# Changes to a minibinder against an SCP domain-containing protein

The target is an SCP domain-containing protein from Planctomycetaceae.

Target sequence: MNSSRIWFAIILTTLYFIPDIARSEKVPEIPAKMSDVEKLLIDKTNQYRKSNKLNLLSSDSKLNQAAGNHAAVMIQTNNFSHQAGNTNPSDRVEQAGYRWYFVAENIAWRIGDNQMTDDQLAEAILQQWINSPSHNQNLLAKLANQCGVSITYDGNSGRTYIVMLYARPRN

Starting binder sequence: MKKKLEKLIEKSKKNKTELRIEYKGKLYVYDFEKEEFIEDNSKTVISSAVYALDDDKPQISTIFLNIKD

Backbone model:
């Protein structure tokens, strides 16, 4: 959990500089385990999908890695975008070794959640996306059968960044 | 910067995406009817995107830009 963020030591705040940090990084290690709040968000998403008569999503380690890497890039570049680091979501899952057929991505940053329990935070994230038609469409994507998630706190901005991927692999 | 922001406003209008900025620690959302940025007291920004194998035109819900002095 803590070692992956060390390798991105430079934060650039100018509009003209977006570093290319994704290509040559070898772990030192895979993100070890999902946090409790990340697991809760998946579980709540699946409860919501089940209530809408959809299949459940299984978490995938390559999708989790792609989500975590994107959160890190958005933080390091101060660029909240699906294209931070000059990649789009499908590029990032492919770079993590996921052969995709379908990819959807919901992202958020939030401030002021430090008083919330993990359950409250996961619920707040989910409800925010449910209440947005385009995000809700991704939560309920019929093509998706797998997911990945990163919920990452940035102490410099005080923001919590959320990246969730909904995907289907290509055979 | 002014030309870059004007291009983003035009792109957001054409694509029906939301345009939000952060300036001096405050958040703003562009009101296309009033043609101005309105301060938004929410403490969050969200965006969504969809990519399919045969689709070269992703759908993105929000453009967010951090503006420096």
């Amino acid at each position: 959990m803590n070692s992956s963020r060390i390798w991105f030591a430079i934060i650039l705040t100018t509009l003209y500089f977006i570093p290319d940090i994704a290509r040559s990084e070898k772990v030192p290690e895979i993100p070890a385990k999902m946090s409790d709040v990340e697991k809760l968000l998946i579980d709540k998403t699946n409860q919501y999908r089940k209530s809408n008569k959809l299949n459940l999503l299984s978490s995938d380690s390559k999708l989790n890695q792609a989500a975590g890497n994107h959160a890190a890039v958005m933080i390091q570049t101060n660029n909240f975008s699906h294209q931070a680091g000059n990649t789009n979501p499908s590029d990032r899952v492919e770079q993590a070794g996921y052969r995709w057929y379908f990819v959807a991505e919901n992202i958020a940053w939030r401030i002021g959640d430090n008083q919330m329990t993990d359950d409250q935070l996961a619920e707040a994230i989910l409800q925010q996306w449910i209440n947005s038609p385009s995000h809700n469409q991704n939560l309920l994507a019929k093509l998706a059968n797998q997911c990945g998630v990163s919920i990452t706190y940035d102490g410099n901005s005080g923001r919590t960044y959320i990246v969730m991927l909904y995907a289907r692999p290509r055979n | 910067m002014k030309k870059k922001l004007e291009k983003l406003i035009e792109k957001s209008k054409k694509n029906k995406t939301e345009l939000r900025i952060e300036y001096k620690g405050k958040l703003y959302v562009y009101d296309f009817e009033k043609e101005e940025f309105i301060e938004d007291n929410s403490k969050t920004v969200i965006s969504s995107a969809v990519y399919a194998l045969d689709d070269d035109k992703p759908q993105i819900s929000t453009i967010f830009l951090n503006i420096k002095d």

All structures here are computer models, and the effects on binding are predicted from them rather than measured.

## Candidate 1: E22K, K43I

Binder Glu22, on strand 1, forms a salt bridge with target Arg159. Binder Lys43, in a loop, rests against target Ile111 and shares a backbone hydrogen bond with it. Checked in silico, E22K with K43I looks like a large downgrade.

No reliable bound pose emerges. Placing a positive lysine near target Arg159 is a plausible cause, though the two changes are not tested separately.

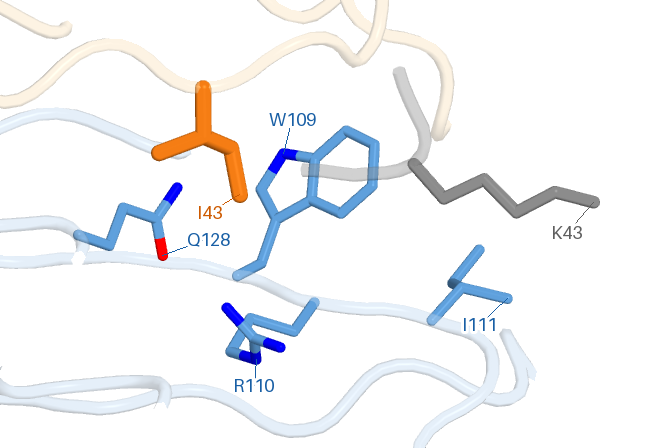
K43I overlaid on the earlier pose near target Trp109, Arg110 and Ile111, with the old side chain gray, the new one orange and target residues blue. Here and below, any dashes link polar atoms that lie close in one sampled model; the text counts only contacts that most of the models share.

## Candidate 2: K43L, I60V

Both changes fall in binder loops, where Lys43 contacts target Ile111 and Ile60 leans on target His82. Relative to the best design so far, still the starting one, this pair is predicted to bind far worse.

The model cannot place the binder with confidence. The shorter valine may lose its reach to target His82, or leucine may suit the loop less well than a flexible, charged lysine.

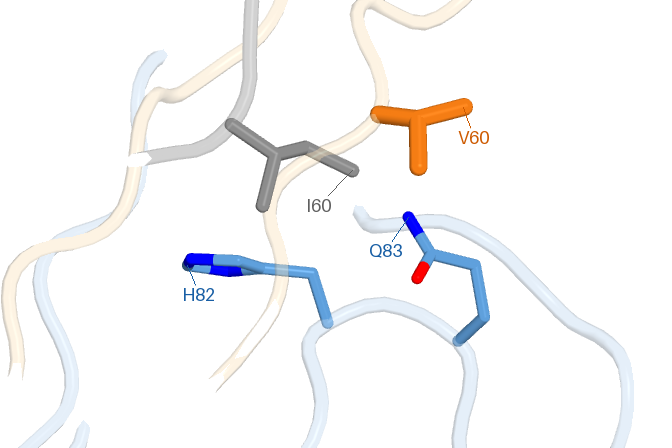
I60V overlaid on the earlier pose, beside target His82 and Gln83.

## Candidate 3: A49N

Binder Ala49, on strand 4, touches target His82, and its backbone hydrogen-bonds to target Glu105 and Asn138. The A49N variant is expected to bind less tightly than the best design so far.

Its pose is uncertain. With the backbone held this close to the target, there may be little room for a larger, polar side chain.

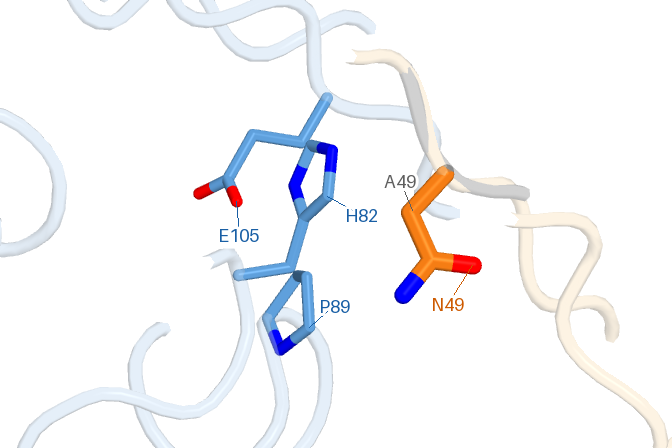
A49N with target His82, Pro89 and Glu105.

## Candidate 4: T44N, S61L, K68H

Binder Thr44, on strand 4, hydrogen-bonds to target Gln128 and the Trp109 backbone, and touches target Arg110. In the binder's loops, Ser61 grazes target Ser134 and His135, and Lys68 grazes target Asn78. Once the three changes are introduced, the predicted interaction weakens sharply.

No dependable complex is modelled. Binder Thr44 has the most contacts to lose, which makes T44N the main suspect, although the others may contribute.

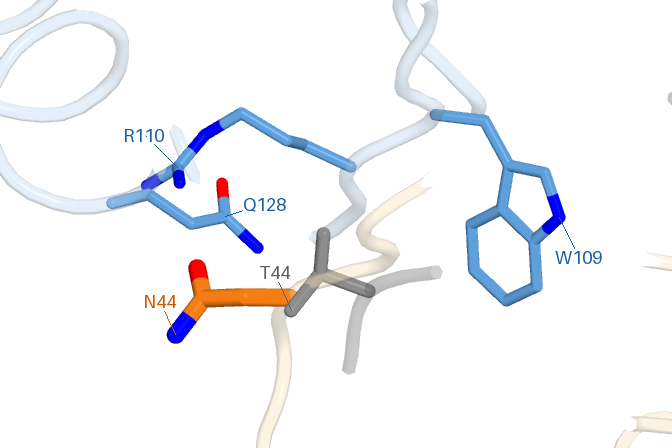
T44N overlaid on the earlier pose, with target Trp109, Arg110 and Gln128.

## Candidate 5: V45P, I46V

On binder strand 4, Val45 lies against target Phe80 and Trp109 and pairs with the latter's backbone. Its neighbour Ile46 sits among target Ala108, Gln128, Trp129 and His135. V45P with I46V is worth a look, because it severely impairs predicted binding.

The binder finds no convincing pose. Proline lacks a backbone NH and fits poorly within a sheet, so it probably disrupts the strand pairing; the smaller valine may also cost packing.

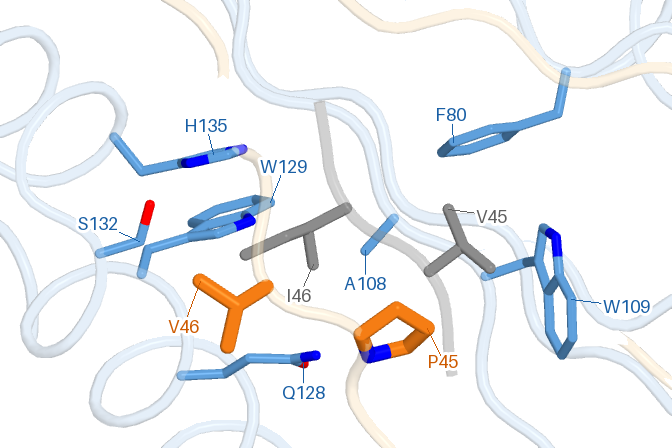
V45P and I46V overlaid on the earlier pose, near target Phe80, Trp109, Trp129 and His135.

## Candidate 6: I46Q

Binder Ile46 changes alone, at its site among target Ala108, Gln128, Trp129 and His135. The prediction for I46Q: an improvement on the best design so far, and it is carried forward.

The glutamine still packs against target Ala108, Gln128 and His135, and adds hydrogen bonds to target Gln128 and Trp129. The site is partly polar, so an amide plausibly suits it, at least in this version of the binder.

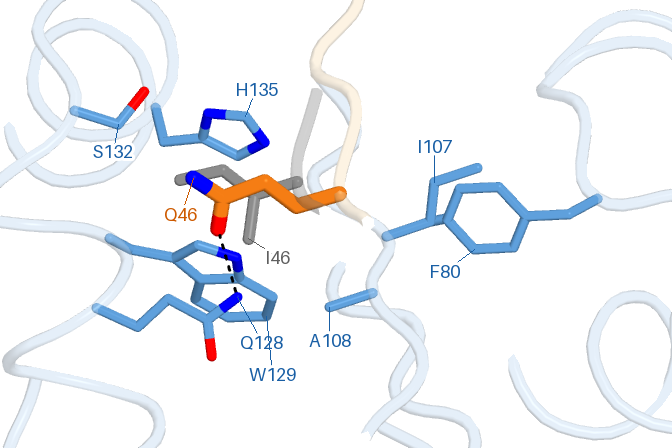
I46Q among target Ala108, Gln128, Trp129 and His135.

## Candidate 7: Y51L, D54V

Binder Tyr51, on strand 4, rests on target Asn88 and Pro89 and pairs with the backbone of target Val103. Binder Asp54, in a loop, has no lasting target contact. Checked in silico, Y51L with D54V looks like a major downgrade.

No trustworthy pose results. Leucine may be a poor substitute for a flat aromatic ring against target Pro89, but D54V could also matter.

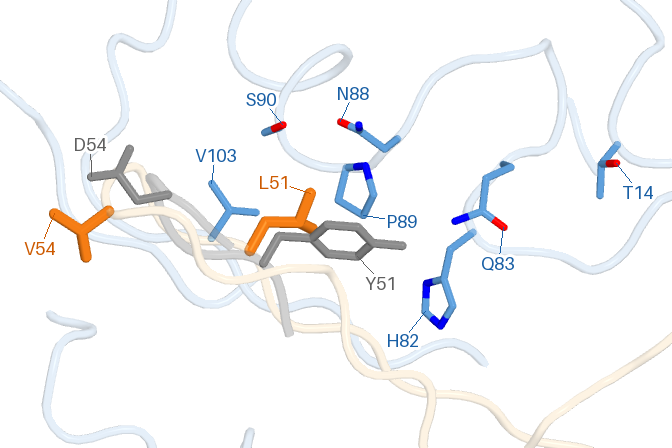
Y51L and D54V, with target residues including Asn88, Pro89 and Val103.

## Candidate 8: Q46P, D55N

Binder Gln46 hydrogen-bonds to target Gln128 and Trp129, while binder loop residue Asp55 makes no steady contact. Relative to the best design so far, Q46P with D55N is predicted to bind much worse.

The binder's placement becomes unreliable. Proline is the likelier cause, since it removes the side-chain amide and may distort strand 4.

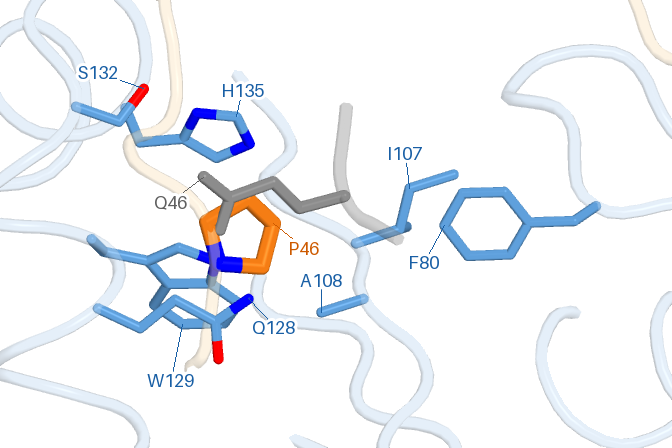
Q46P overlaid on the earlier pose, near target Ala108, Gln128 and Trp129.

## Candidate 9: V50A, D55P

Binder Val50, on strand 4, contacts target Phe102; binder Asp55 has no regular partner. The variant with V50A and D55P is expected to bind far less tightly than the best design so far.

The model settles on no clear pose. Alanine may be too small to cover target Phe102, although the proline could also misdirect the loop.

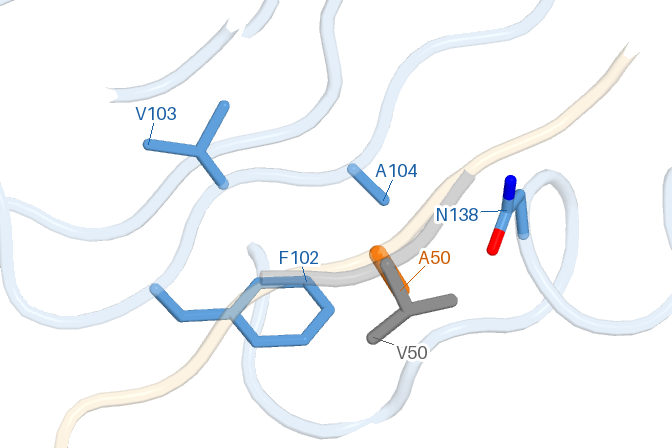
V50A with target Phe102, Val103, Ala104 and Asn138.

## Candidate 10: E10K, F64Y, N66L

Binder Glu10, on helix 1, makes no steady target contact. On binder strand 5, Phe64 lies against target Phe80 and Trp109, and Asn66 brushes target Asn78. Once these changes are introduced, the modelled interaction strengthens, and all three are kept.

The tyrosine preserves both aromatic contacts, the leucine packs against target Asn78, and the lysine gains no partner. Fuller packing along strand 5 may help, but the pose also shifts, and no single change can take the credit.

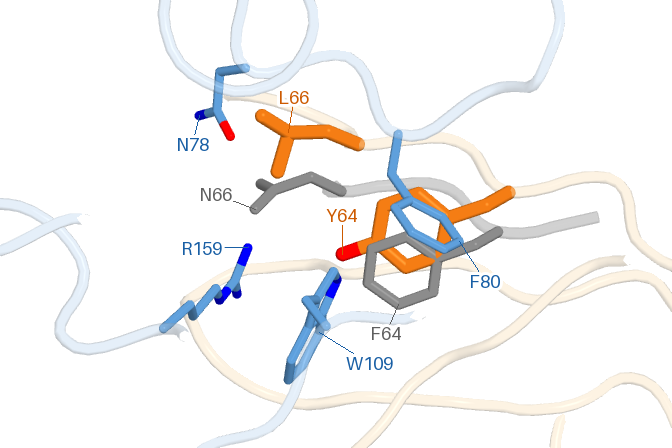
F64Y and N66L with target Asn78, Phe80, Trp109 and Arg159.

## Candidate 11: Q46V, A49N, Y51L

Along binder strand 4, Gln46 hydrogen-bonds to target Gln128 and Trp129, and Ala49 touches target His82. Binder Tyr51 rests on target Pro89 and at this stage hydrogen-bonds to target Asn88. The trio is worth a look, because it greatly impairs computed binding.

There is no credible pose to inspect. A49N is already unfavourable alone, and the other two changes remove hydrogen-bonding groups, which probably compounds the loss.

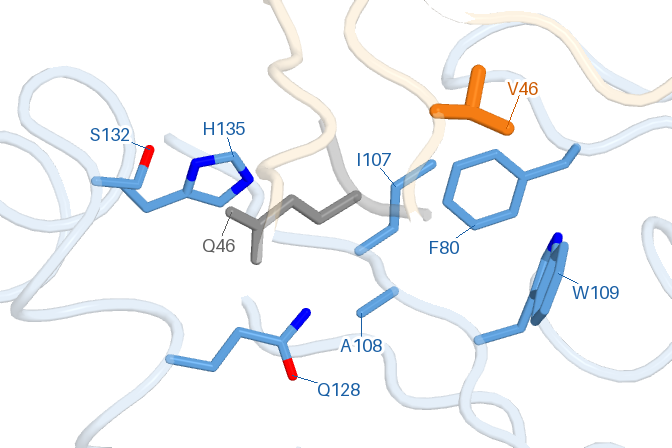
Q46V overlaid on the earlier pose, near target Ala108, Gln128 and His135.

## Candidate 12: F37I, K43L, S48N

Binder Phe37, on strand 3, has no stable target contact, and binder Lys43 meets target Ile111. Binder Ser48, on strand 4, hydrogen-bonds to target Ser134 and, through its backbone, to target His82 and His135. The prediction for this set: a large regression from the best design so far.

The pose is again unresolved. Asparagine may crowd the serine's site, and F37I could disturb the binder's fold. Every candidate replacing binder Lys43 fares badly, but none changes it alone.

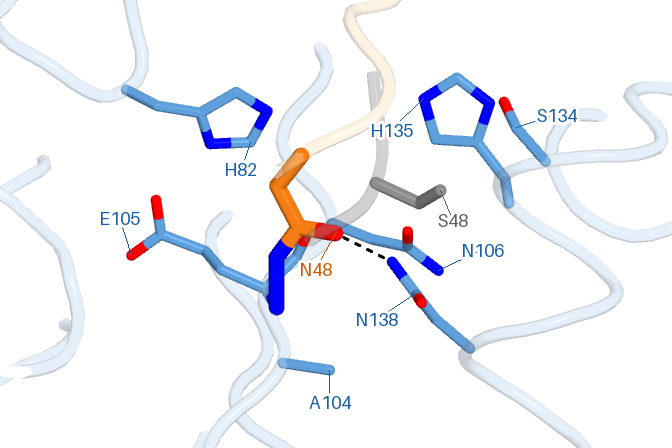
S48N with target His82, Ser134, His135 and Asn138.

## Candidate 13: S12A, L53P

Binder Ser12, on helix 1, makes no lasting target contact. Binder Leu53, in the loop after strand 4, touches target Trp100, Tyr101 and Arg170, with a backbone hydrogen bond to that tyrosine. Checked in silico, S12A with L53P looks like an upgrade, and both are kept.

The proline retains only the packing against target Tyr101, the alanine gains no partner, and binder Tyr51 picks up target Ser90. These contacts do not readily explain the gain; proline may stiffen the loop, or alanine may stabilise the helix.

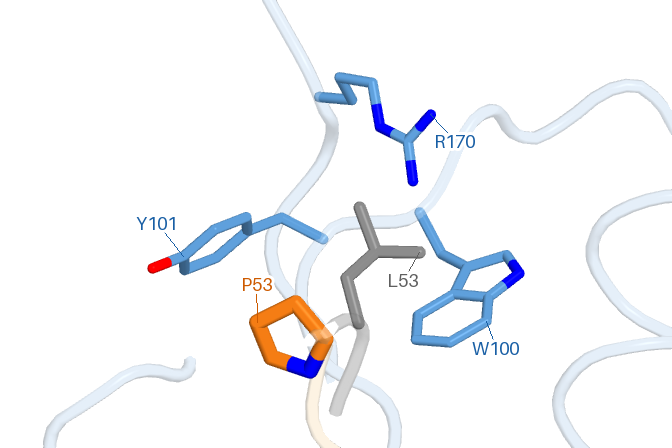
L53P with target Trp100, Tyr101 and Arg170.

## Candidate 14: T17M, A52P

Both positions lie in binder loops: Thr17 has no steady partner, and Ala52 only skims target Trp100 and Tyr101. Relative to the best design so far, T17M with A52P is predicted to bind better, so both carry forward.

The methionine makes no steady contact either, and the proline adds just a light touch on target Phe102. Two consecutive prolines may hold the loop in a useful shape, though T17M could contribute.

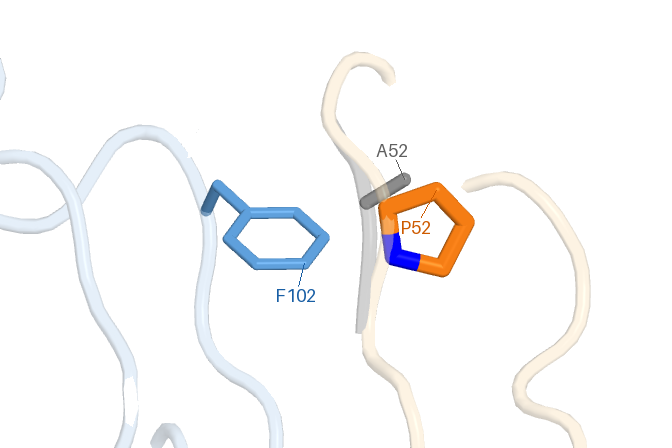
A52P beside target Phe102.

## Candidate 15: V50S

Binder Val50 now packs against target Phe102 and Ala104. The V50S variant is expected to bind much less tightly than the best design so far.

No reliable pose remains. This single change suggests that the patch needs nonpolar bulk, which also fits the result with alanine in candidate 9.

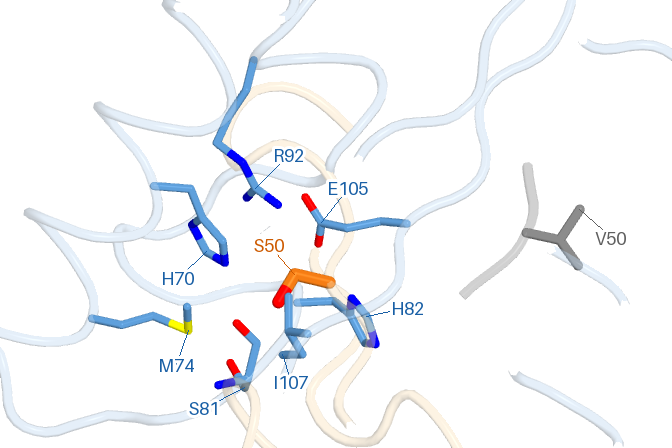
V50S overlaid on the earlier pose, with target residues including His82, Glu105 and Ile107.

## Candidate 16: Q46I

Binder Gln46, hydrogen-bonded to target Gln128 and Trp129, reverts to the starting residue. Once Q46I is introduced, the predicted interaction stays about the same, and glutamine is retained.

Isoleucine loses the hydrogen bonds but packs against target Ala108, Gln128, Trp129 and His135. Nonpolar packing apparently compensates, so the advantage of glutamine in candidate 6 may depend on the rest of the binder.

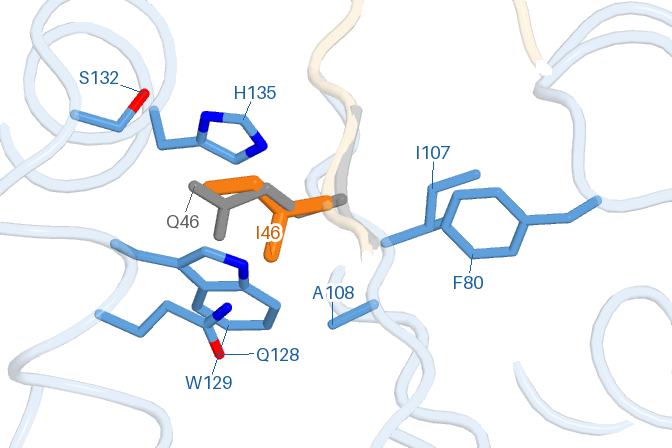
Q46I among target Ala108, Gln128, Trp129 and His135.

## Candidate 17: E22R, Q46M

Binder Glu22 forms the salt bridge with target Arg159, and binder Gln46 hydrogen-bonds to target Gln128 and Trp129. E22R with Q46M is worth a look, because it strongly impairs predicted binding.

The new arginine puts a like charge close to target Arg159. The methionine packs against target Ala108, Gln128 and His135 without the hydrogen bonds. Since isoleucine does without those bonds too, the charge reversal is the likelier cause, consistent with candidate 1.

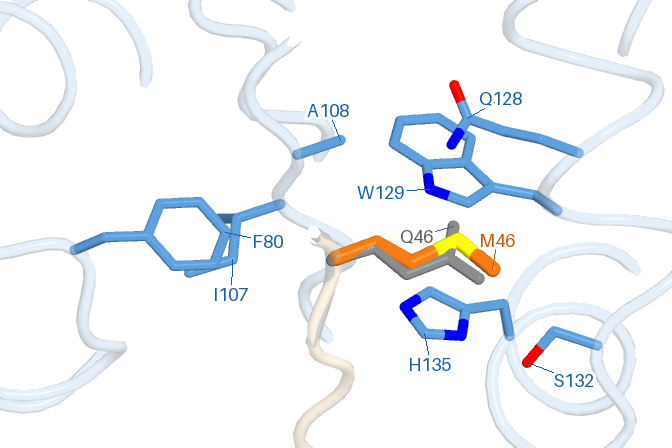
Q46M with target Ala108, Gln128, Trp129 and His135.

## Candidate 18: K16G, D55G

Binder Lys16 and Asp55 sit in loops, and neither holds a contact with the target. The prediction for K16G with D55G: an improvement on the best design so far, and both are kept.

Neither glycine gains a contact, and binder Tyr51 loses its hydrogen bond to target Asn88, so the contacts do not explain the result. Glycine may let the loops turn with less strain.

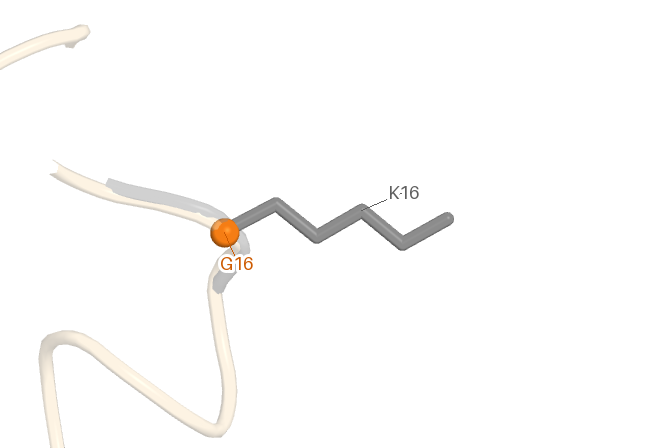
K16G, with no target residue near enough to be drawn.

## The final design

Candidate 18 is the best overall, with a confidently modelled interface and far better predicted binding than the start. It carries E10K, S12A, K16G, T17M, I46Q, A52P, L53P, D55G, F64Y and N66L.

Final sequence: MKKKLEKLIKKAKKNGMELRIEYKGKLYVYDFEKEEFIEDNSKTVQSSAVYPPDGDKPQISTIYLLIKD

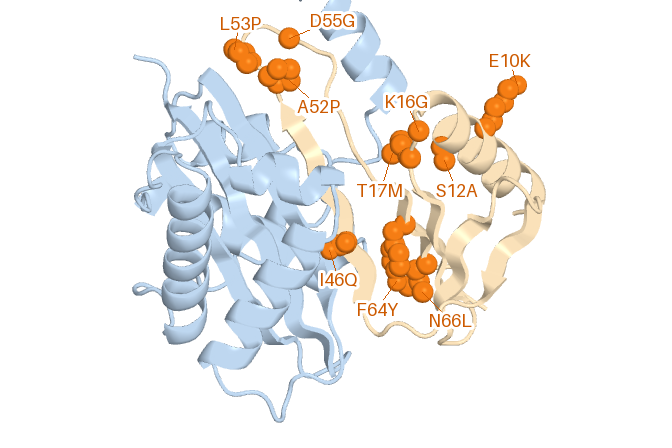
The final complex, with the target pale blue, the binder pale orange and side chains that differ from the start as orange spheres.

## What this target wants from a binder

The predictions favour a binder whose strand 4 pairs with the target's backbone: binder positions 43, 45, 47, 49 and 51 bond to target Ile111, Trp109, Ile107, Glu105 and Val103 respectively. Along this stretch they favour a small residue at 49, nonpolar bulk at 50 against target Phe102, and glutamine or isoleucine at 46. Binder Lys43, Thr44, Val45, Ser48 and Tyr51 also look worth keeping, though that evidence comes from combined changes. Binder Ser47 hydrogen-bonds to target His82 and is untested.

Beside the strand, the favoured designs keep a negative charge at binder position 22 for target Arg159, and an aromatic ring at 64 against target Phe80 and Trp109. They also carry loop prolines at 52 and 53 and glycines at 16 and 55, which may act through the binder's shape.

The predictions argue against proline within strand 4, a positive charge at 22, asparagine in place of the small residues at 48 and 49, and a smaller or polar side chain at 50.